# Nanobody substitutions against the repressor SmtB

On SmtB, a bacterial helix-turn-helix transcriptional repressor, this nanobody covers a helical face and the strand and loops beside it. The surface mixes hydrophobic side chains with charged ones and offers exposed backbone for hydrogen bonding. Every structure and binding change here comes from a computational model, and none is measured.

Target sequence: MVGNRPAPSSDEKRLASMLKALGNPIRFGIVEYLARKKTCITADIVEATPLAQSTVSQHLKVLREAGLIRGEIEGPATCYCLDREGFRWLRERVDRWLSGCC

Starting nanobody: DVQLQESGGGSVQAGGSLTLSCTASGLTFSNNPMGWYRQAPGKERELIATILTGGFTLYKDSVQGRFIITRDNTGDNTKSTVTLQMNRLKPEDTAVYYCNTYSTRTGEDTWGQGTRVTVSS

Predicted structure:
Amino acid sequence: MVGNRPAPSSDEKRLASMLKALGNPIRFGIVEYLARKKTCITADIVEATPLAQSTVSQHLKVLREAGLIRGEIEGPATCYCLDREGFRWLRERVDRWLSGCC
Amino acid sequence: DVQLQESGGGSVQAGGSLTLSCTASGLTFSNNPMGWYRQAPGKERELIATILTGGFTLYKDSVQGRFIITRDNTGDNTKSTVTLQMNRLKPEDTAVYYCNTYSTRTGEDTWGQGTRVTVSS
Repeated sequence: MVGNRPAPSSDEKRLASMLKALGNPIRFGIVEYLARKKTCITADIVEATPLAQSTVSQHLKVLREAGLIRGEIEGPATCYCLDREGFRWLRERVDRWLSGCC
Repeated sequence: DVQLQESGGGSVQAGGSLTLSCTASGLTFSNNPMGWYRQAPGKERELIATILTGGFTLYKDSVQGRFIITRDNTGDNTKSTVTLQMNRLKPEDTAVYYCNTYSTRTGEDTWGQGTRVTVSS
């Protein structure tokens, strides 16, 4: 039986969406690359092998929809960068979530 | 300290193939991102191919389908070897190719010494 717990707030839904997006090793590695190299992936870099292109595009789409990267997927100047506001929010929100444990 | 050992450069006629190899040692984790950049005279160094944590590969579009990056870890967590198979080489592929890895914790890069690739028409 499902209990009567309250519906998640928009704040909780955002956190859960971001954590779900990062919970994949490929997407985690993409975010690590962007964060550690302090760079963007340009459209001329995103394309991989033919089969991997559809898979790569889906991973980038998931990250963008979660607010973890930003940019345009279409056009010749498309690039993917960390969404700095999104990551600042995530860092602060995780800190609040876990502040009582440590 | 992380150390890189590169091999495989040289001269080849257009349409030919070369294989570059790079072994990183002194790693904390054998799955550190590793890859290849190149620099032609008067140009900025550019990413050619890399394998990221999680196995995601990135290629520059001008080499996609011609260059293949692969990784072979020996089970030793302190070492990783990447290979760049370069096929159907063109004169515009002429450059110094640099192996790169970086710390996923700090972002600090380690670069190889560079190996020259020359493709003649």

Numbering runs sequentially along each chain, without an antibody scheme. At the start, the binder's CDR2 lies across target I26, I30, Y33 and I45, its CDR3 meets target E32, R36 and K37, and its framework reaches target D44. Each trial alters the template, meaning the best design so far.

## Trial 1: T53M

Is T53M predicted to bind more strongly or more weakly than the template?

Result: More weakly. Binder T53, in CDR2, hydrogen-bonds to target E32. Methionine has no hydroxyl to offer that carboxylate, a plausible reason why the variant finds no reliable binding pose.

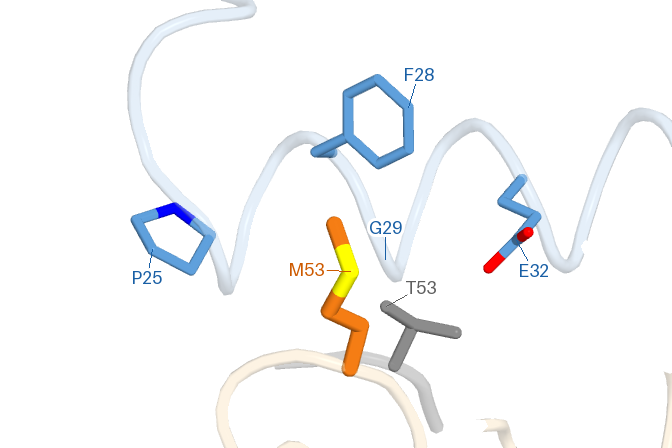
T53M near target P25, F28, G29 and E32, with the old side chain gray, the new one orange and target residues blue. In every panel, a dashed line is a polar contact in that particular model; only those that persist from model to model count as bonds in the text.

## Trial 2: S103E

If we introduce S103E, does predicted binding go down?

Result: Yes, it drops. Binder S103, in CDR3, only grazes target R36. Glutamate could in principle pair with arginine, but the modelled complex becomes uncertain, and so slight an original contact does not explain why.

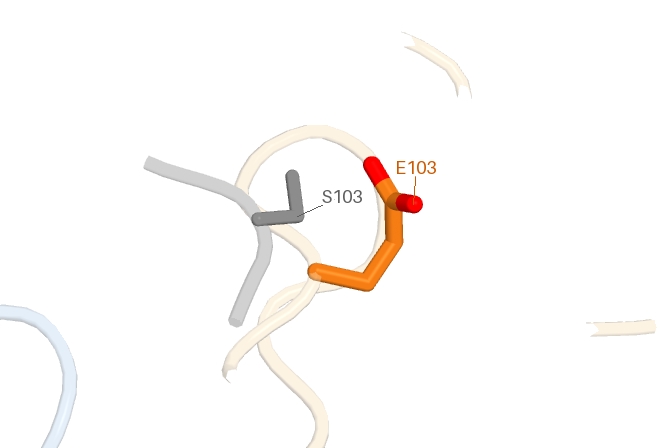
S103E, with no target residue near enough to draw.

## Trial 3: D109T

Would D109T tighten or loosen the modelled grip?

Result: Loosen it. Binder D109, in CDR3, forms a salt bridge with target K37. Neutral threonine cannot replace that charge pairing, which may be why no dependable pose emerges.

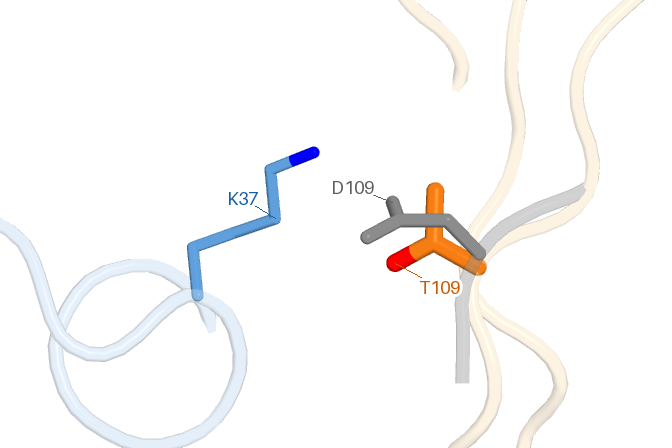
D109T overlaid on the template's pose, beside target K37.

## Trial 4: D109R

Is D109R expected to be a stronger or weaker binder?

Result: Weaker. The acid that paired with target K37 becomes a like charge, and the binder's placement is unresolved. Since threonine also scores behind the template, losing the acid may be enough, even without repulsion.

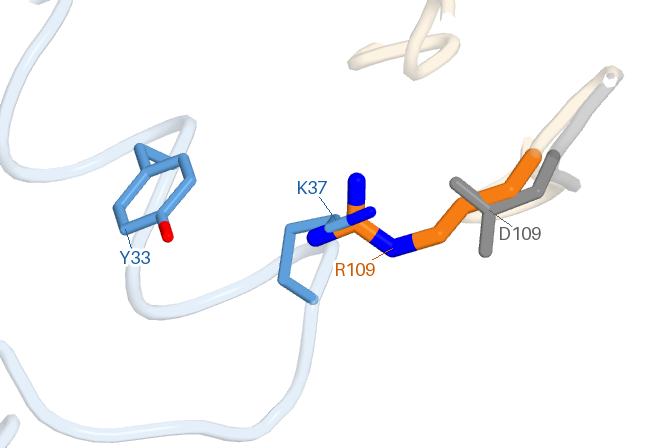
D109R overlaid on the template's pose, near target Y33 and K37.

## Trial 5: Y102Q + R105W

Does predicted binding fall with Y102Q + R105W?

Result: Yes. In CDR3, binder Y102 rests against target Y33, R36 and K37, while binder R105 just brushes R36. The pair yields no trustworthy pose. Removing the tyrosine ring is a likely cost, but the bulky tryptophan could also contribute.

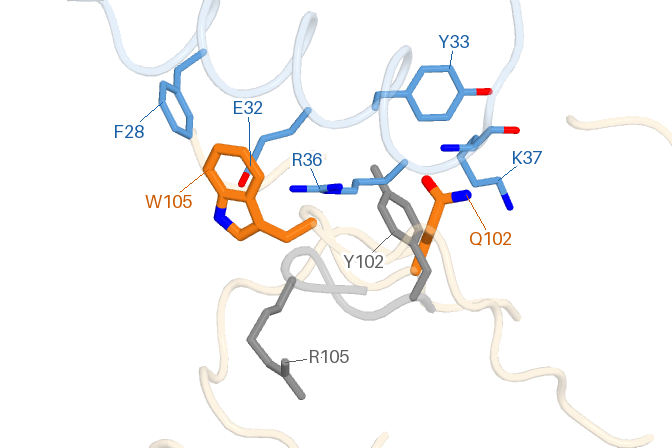
Y102Q + R105W overlaid on the template's pose, with target F28, E32, Y33, R36 and K37.

## Trial 6: L52Q

Would L52Q tighten or loosen the predicted hold?

Result: Loosen it. Binder L52, in CDR2, packs against the ring of target Y33. A polar amide is probably a poorer partner there than leucine, and the model cannot settle on a pose.

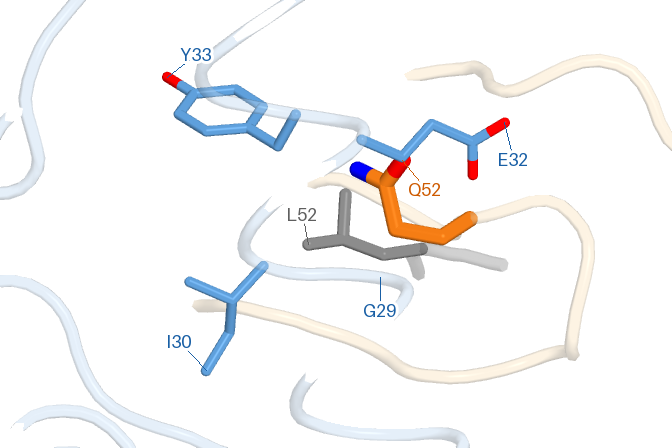
L52Q among target G29, I30, E32 and Y33.

## Trial 7: L52H

Is L52H a stronger or weaker binder in the model?

Result: Weaker. Histidine might stack on target Y33, but it is flatter and more polar than leucine and apparently no substitute. The docking is again unclear.

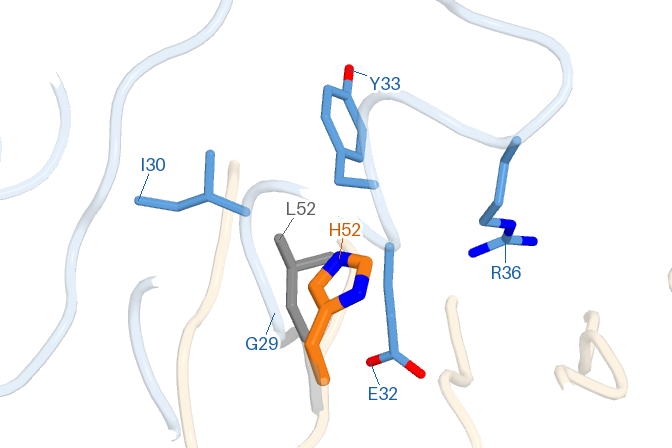
L52H near target G29, I30, E32, Y33 and R36.

## Trial 8: N100F

If we make N100F, does computed binding decline?

Result: Yes. Binder N100, in CDR3, hydrogen-bonds to target K37. Phenylalanine removes that acceptor and adds bulk, either of which could explain the lack of a convincing pose.

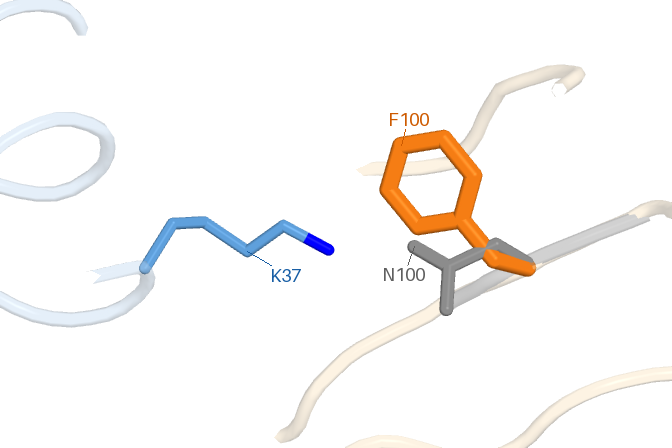
N100F overlaid on the template's pose, beside target K37.

## Trial 9: L52K + G107I

Would L52K + G107I firm up or weaken the modelled grip?

Result: Weaken it. Lysine puts a charge where leucine met target Y33, and isoleucine enlarges a CDR3 glycine that skims target R36. No clear pose remains, and the two effects cannot be separated.

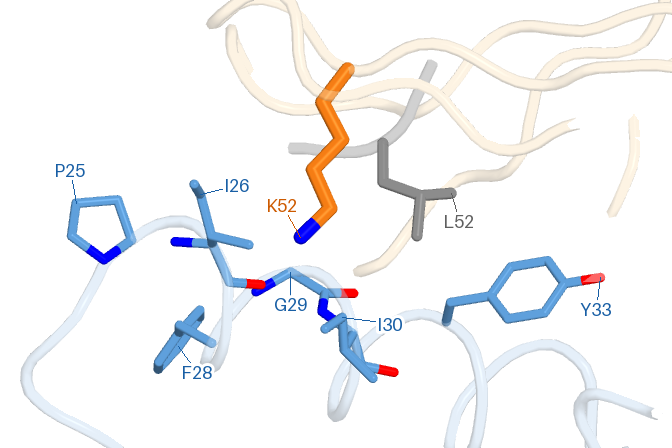
L52K overlaid on the template's pose, near target P25, I26, F28, G29, I30 and Y33.

## Trial 10: Y102V

Is Y102V predicted to be stronger or weaker than the template?

Result: Weaker. Valine is probably too short to span target Y33, R36 and K37 as tyrosine does, and the variant is not placed with any certainty.

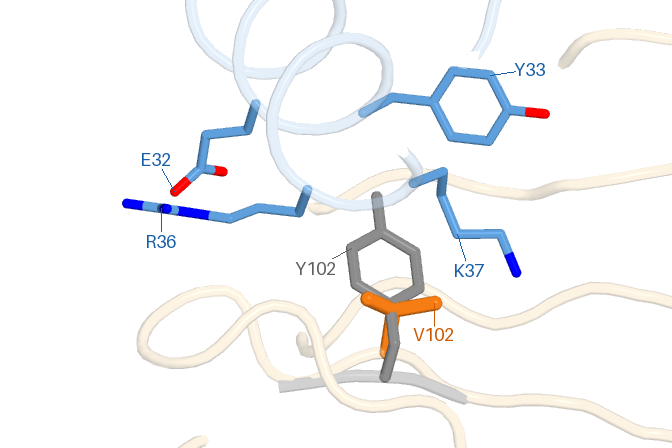
Y102V overlaid on the template's pose, facing target E32, Y33, R36 and K37.

## Trial 11: L52I

Does L52I lower predicted binding?

Result: Yes. Isoleucine matches leucine in size and hydrophobicity but branches closer to the backbone. Even this change leaves the pose in doubt, suggesting that shape matters beside target Y33.

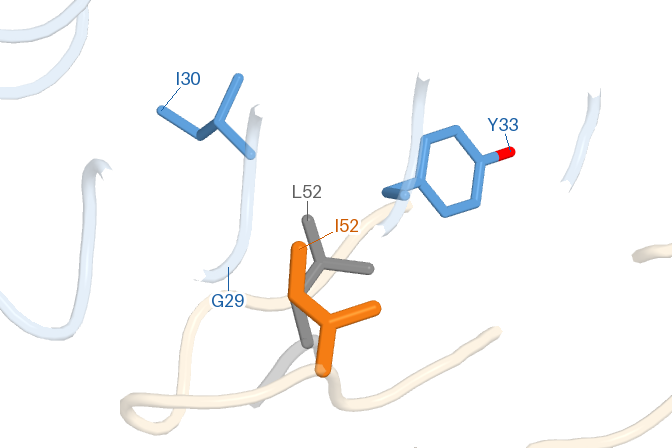
L52I beside target G29, I30 and Y33.

## Trial 12: P33W

Would P33W tighten or loosen the expected hold?

Result: Loosen it. Binder P33, in CDR1, has no consistent contact with the target, so no lost interaction explains the uncertain pose. Tryptophan may crowd its neighbors or reshape the loop.

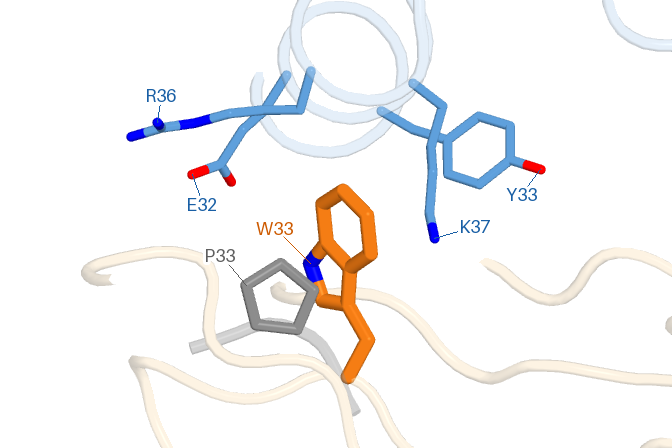
P33W near target E32, Y33, R36 and K37.

## Trial 13: Y102I

Does the model make Y102I a stronger or weaker binder?

Result: Weaker, with no firm pose. Isoleucine is larger than valine but likewise lacks a ring. Tyrosine's broad face seems better suited to target Y33 and the long stems of R36 and K37.

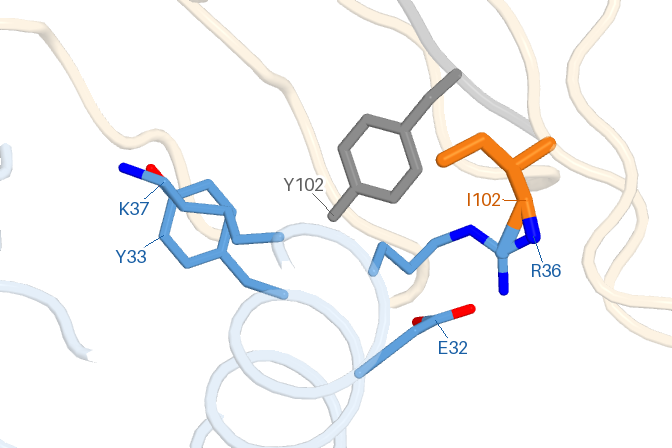
Y102I facing target E32, Y33, R36 and K37.

## Trial 14: T53I + D109T

With T53I + D109T, does predicted binding go down?

Result: Yes. The pair removes the groups that bond to target E32 and K37, and the binding mode is undetermined. D109T is already unfavorable alone, so this says little about T53I.

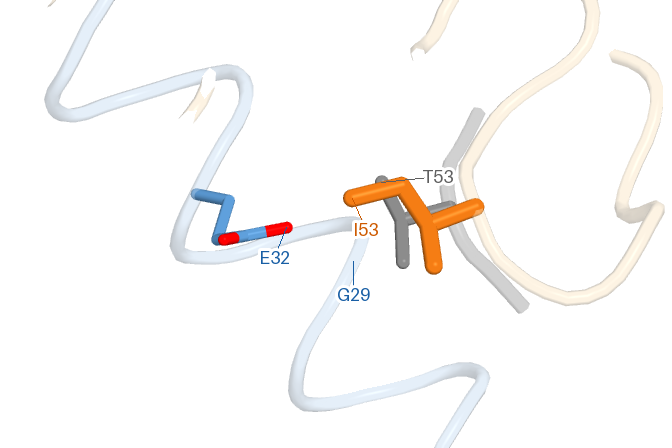
T53I overlaid on the template's pose, near target G29 and E32.

## Trial 15: T57R

Would T57R tighten or loosen the modelled grip?

Result: Tighten it, by a large margin. Binder T57, in CDR2, grazes target A48, and arginine makes only light contact with target V46, E47 and A48. Elsewhere, binder L52 gains packing against target I30. These changes hardly explain so large a gain, though CDR2 may be seating better. T57R joins the template.

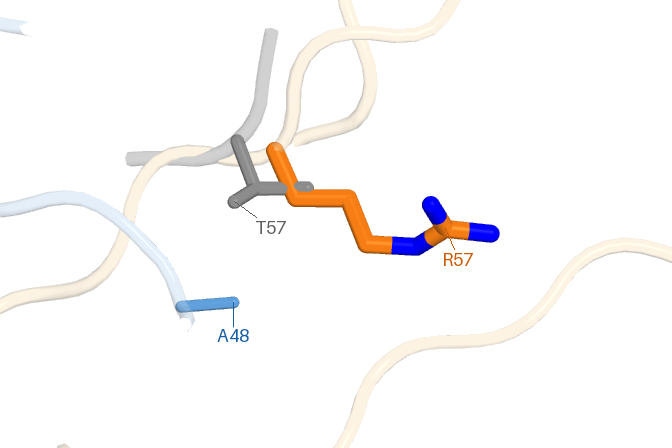
T57R beside target A48.

## Trial 16: F56L + T104S

Is F56L + T104S predicted to bind more strongly or more weakly?

Result: More strongly. In the current template, binder F56 packs against target I26, E47 and V56. Leucine keeps these and adds I30, perhaps fitting the aliphatic patch better than a rigid ring. In CDR3, T104 packs on target E32 and makes a backbone hydrogen bond to R36, whereas serine only skims E32.

Nearby contacts shift. Binder Y102 trades target K37 for E32, and binder D109 gains a salt bridge to R36. The hydrogen bonds from binder N100 to K37 and from the binder R105 backbone to R36 disappear. Neither substitution can be credited alone, and both are carried forward.

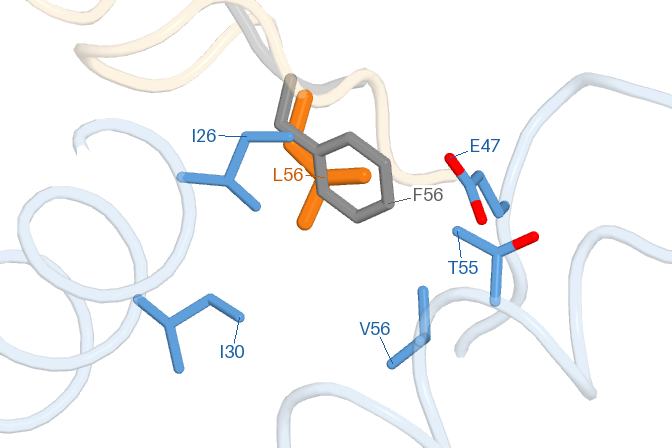
F56L among target I26, I30, E47, T55 and V56.

## Trial 17: Y59M

If we introduce Y59M, does computed binding drop?

Result: No, it goes up. At this CDR2 position, both residues pack on target A48 and bond backbone to backbone with target V46. The differences lie elsewhere: binder L58 packs on target Y33, binder Q64 hydrogen-bonds to the target E47 backbone, and binder N100 regains K37, while binder D109 loses its bridge to R36. Flexible methionine may let the surrounding residues settle. Y59M enters the template.

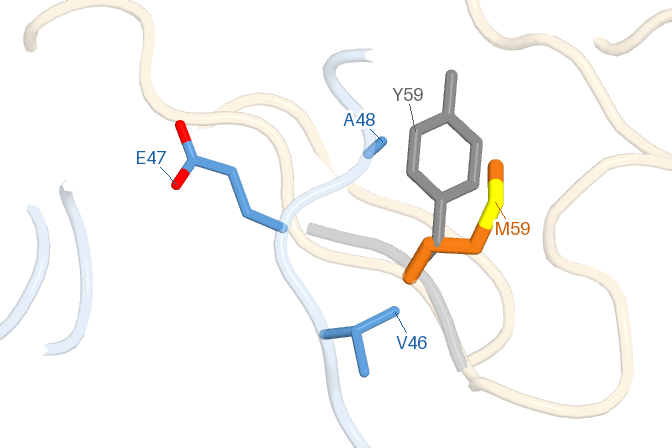
Y59M alongside target V46, E47 and A48.

## Trial 18: R57K

Would R57K tighten or loosen the predicted hold?

Result: Neither, likely. By now, binder R57 makes a backbone-to-backbone hydrogen bond with target A48, and lysine preserves it. Either long, basic side chain seems to serve. The template keeps arginine.

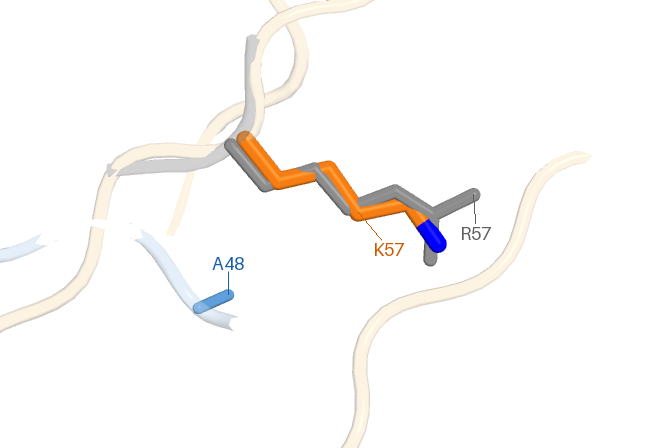
R57K beside target A48.

## Trial 19: L52T

Is L52T expected to be stronger or weaker than the template?

Result: Much weaker. Binder L52 now packs against target G29, I30 and Y33, while threonine retains only G29. Together with the other replacements here, this suggests that the site needs leucine's reach, shape and hydrophobicity.

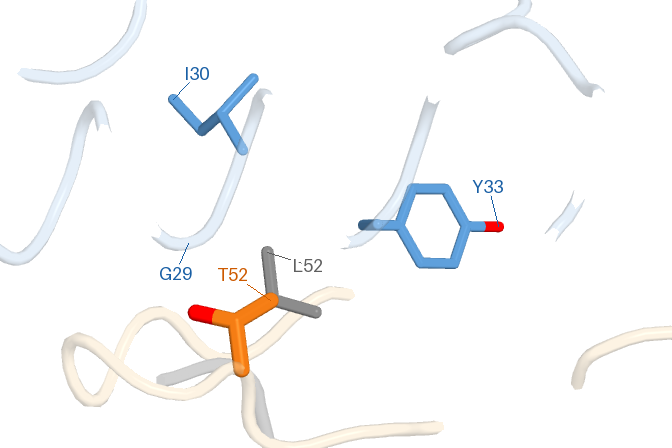
L52T beside target G29, I30 and Y33.

## The resulting design

The best design is the one from trial 17, carrying F56L + T57R + Y59M + T104S. It is predicted to bind far better than the starting nanobody, with a confidently modelled interface.

Final sequence: DVQLQESGGGSVQAGGSLTLSCTASGLTFSNNPMGWYRQAPGKERELIATILTGGLRLMKDSVQGRFIITRDNTGDNTKSTVTLQMNRLKPEDTAVYYCNTYSSRTGEDTWGQGTRVTVSS

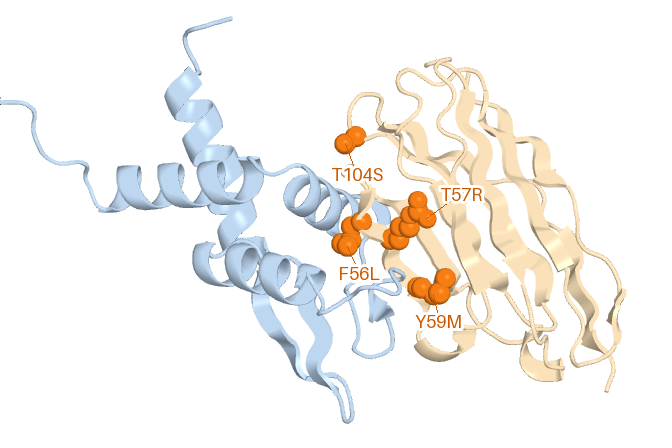
The final complex, with the target pale blue, the binder pale orange and side chains that differ from the start as orange spheres.

## What SmtB wants from a binder

The predictions favor a hydrophobic CDR2 on the helical face. Leucine at binder position 52 covers target G29, I30 and Y33. Leucine at 56, tested only alongside T104S, meets target I26, I30 and V56, and binder L58 rests on target Y33 and I45.

Along the target's strand and loops, they favor backbone pairing, with arginine or lysine at binder position 57 against A48 and methionine at 59 against V46. In the framework, binder K60 and D61 engage target D44, though neither was varied.

The charged patch appears to need polar partners. In the final model, binder T53 and S104 hydrogen-bond to target E32, while binder N100 and D109 hold target K37. The aromatic ring of binder Y102 lies across target E32, R36 and K37.

The predictions argue against polar or beta-branched replacements at binder position 52, aliphatic residues at 102, losing the acid at 109, and the hydrophobic swaps T53M and N100F. Positions with little contact also call for care, since P33W and S103E both reduce predicted binding.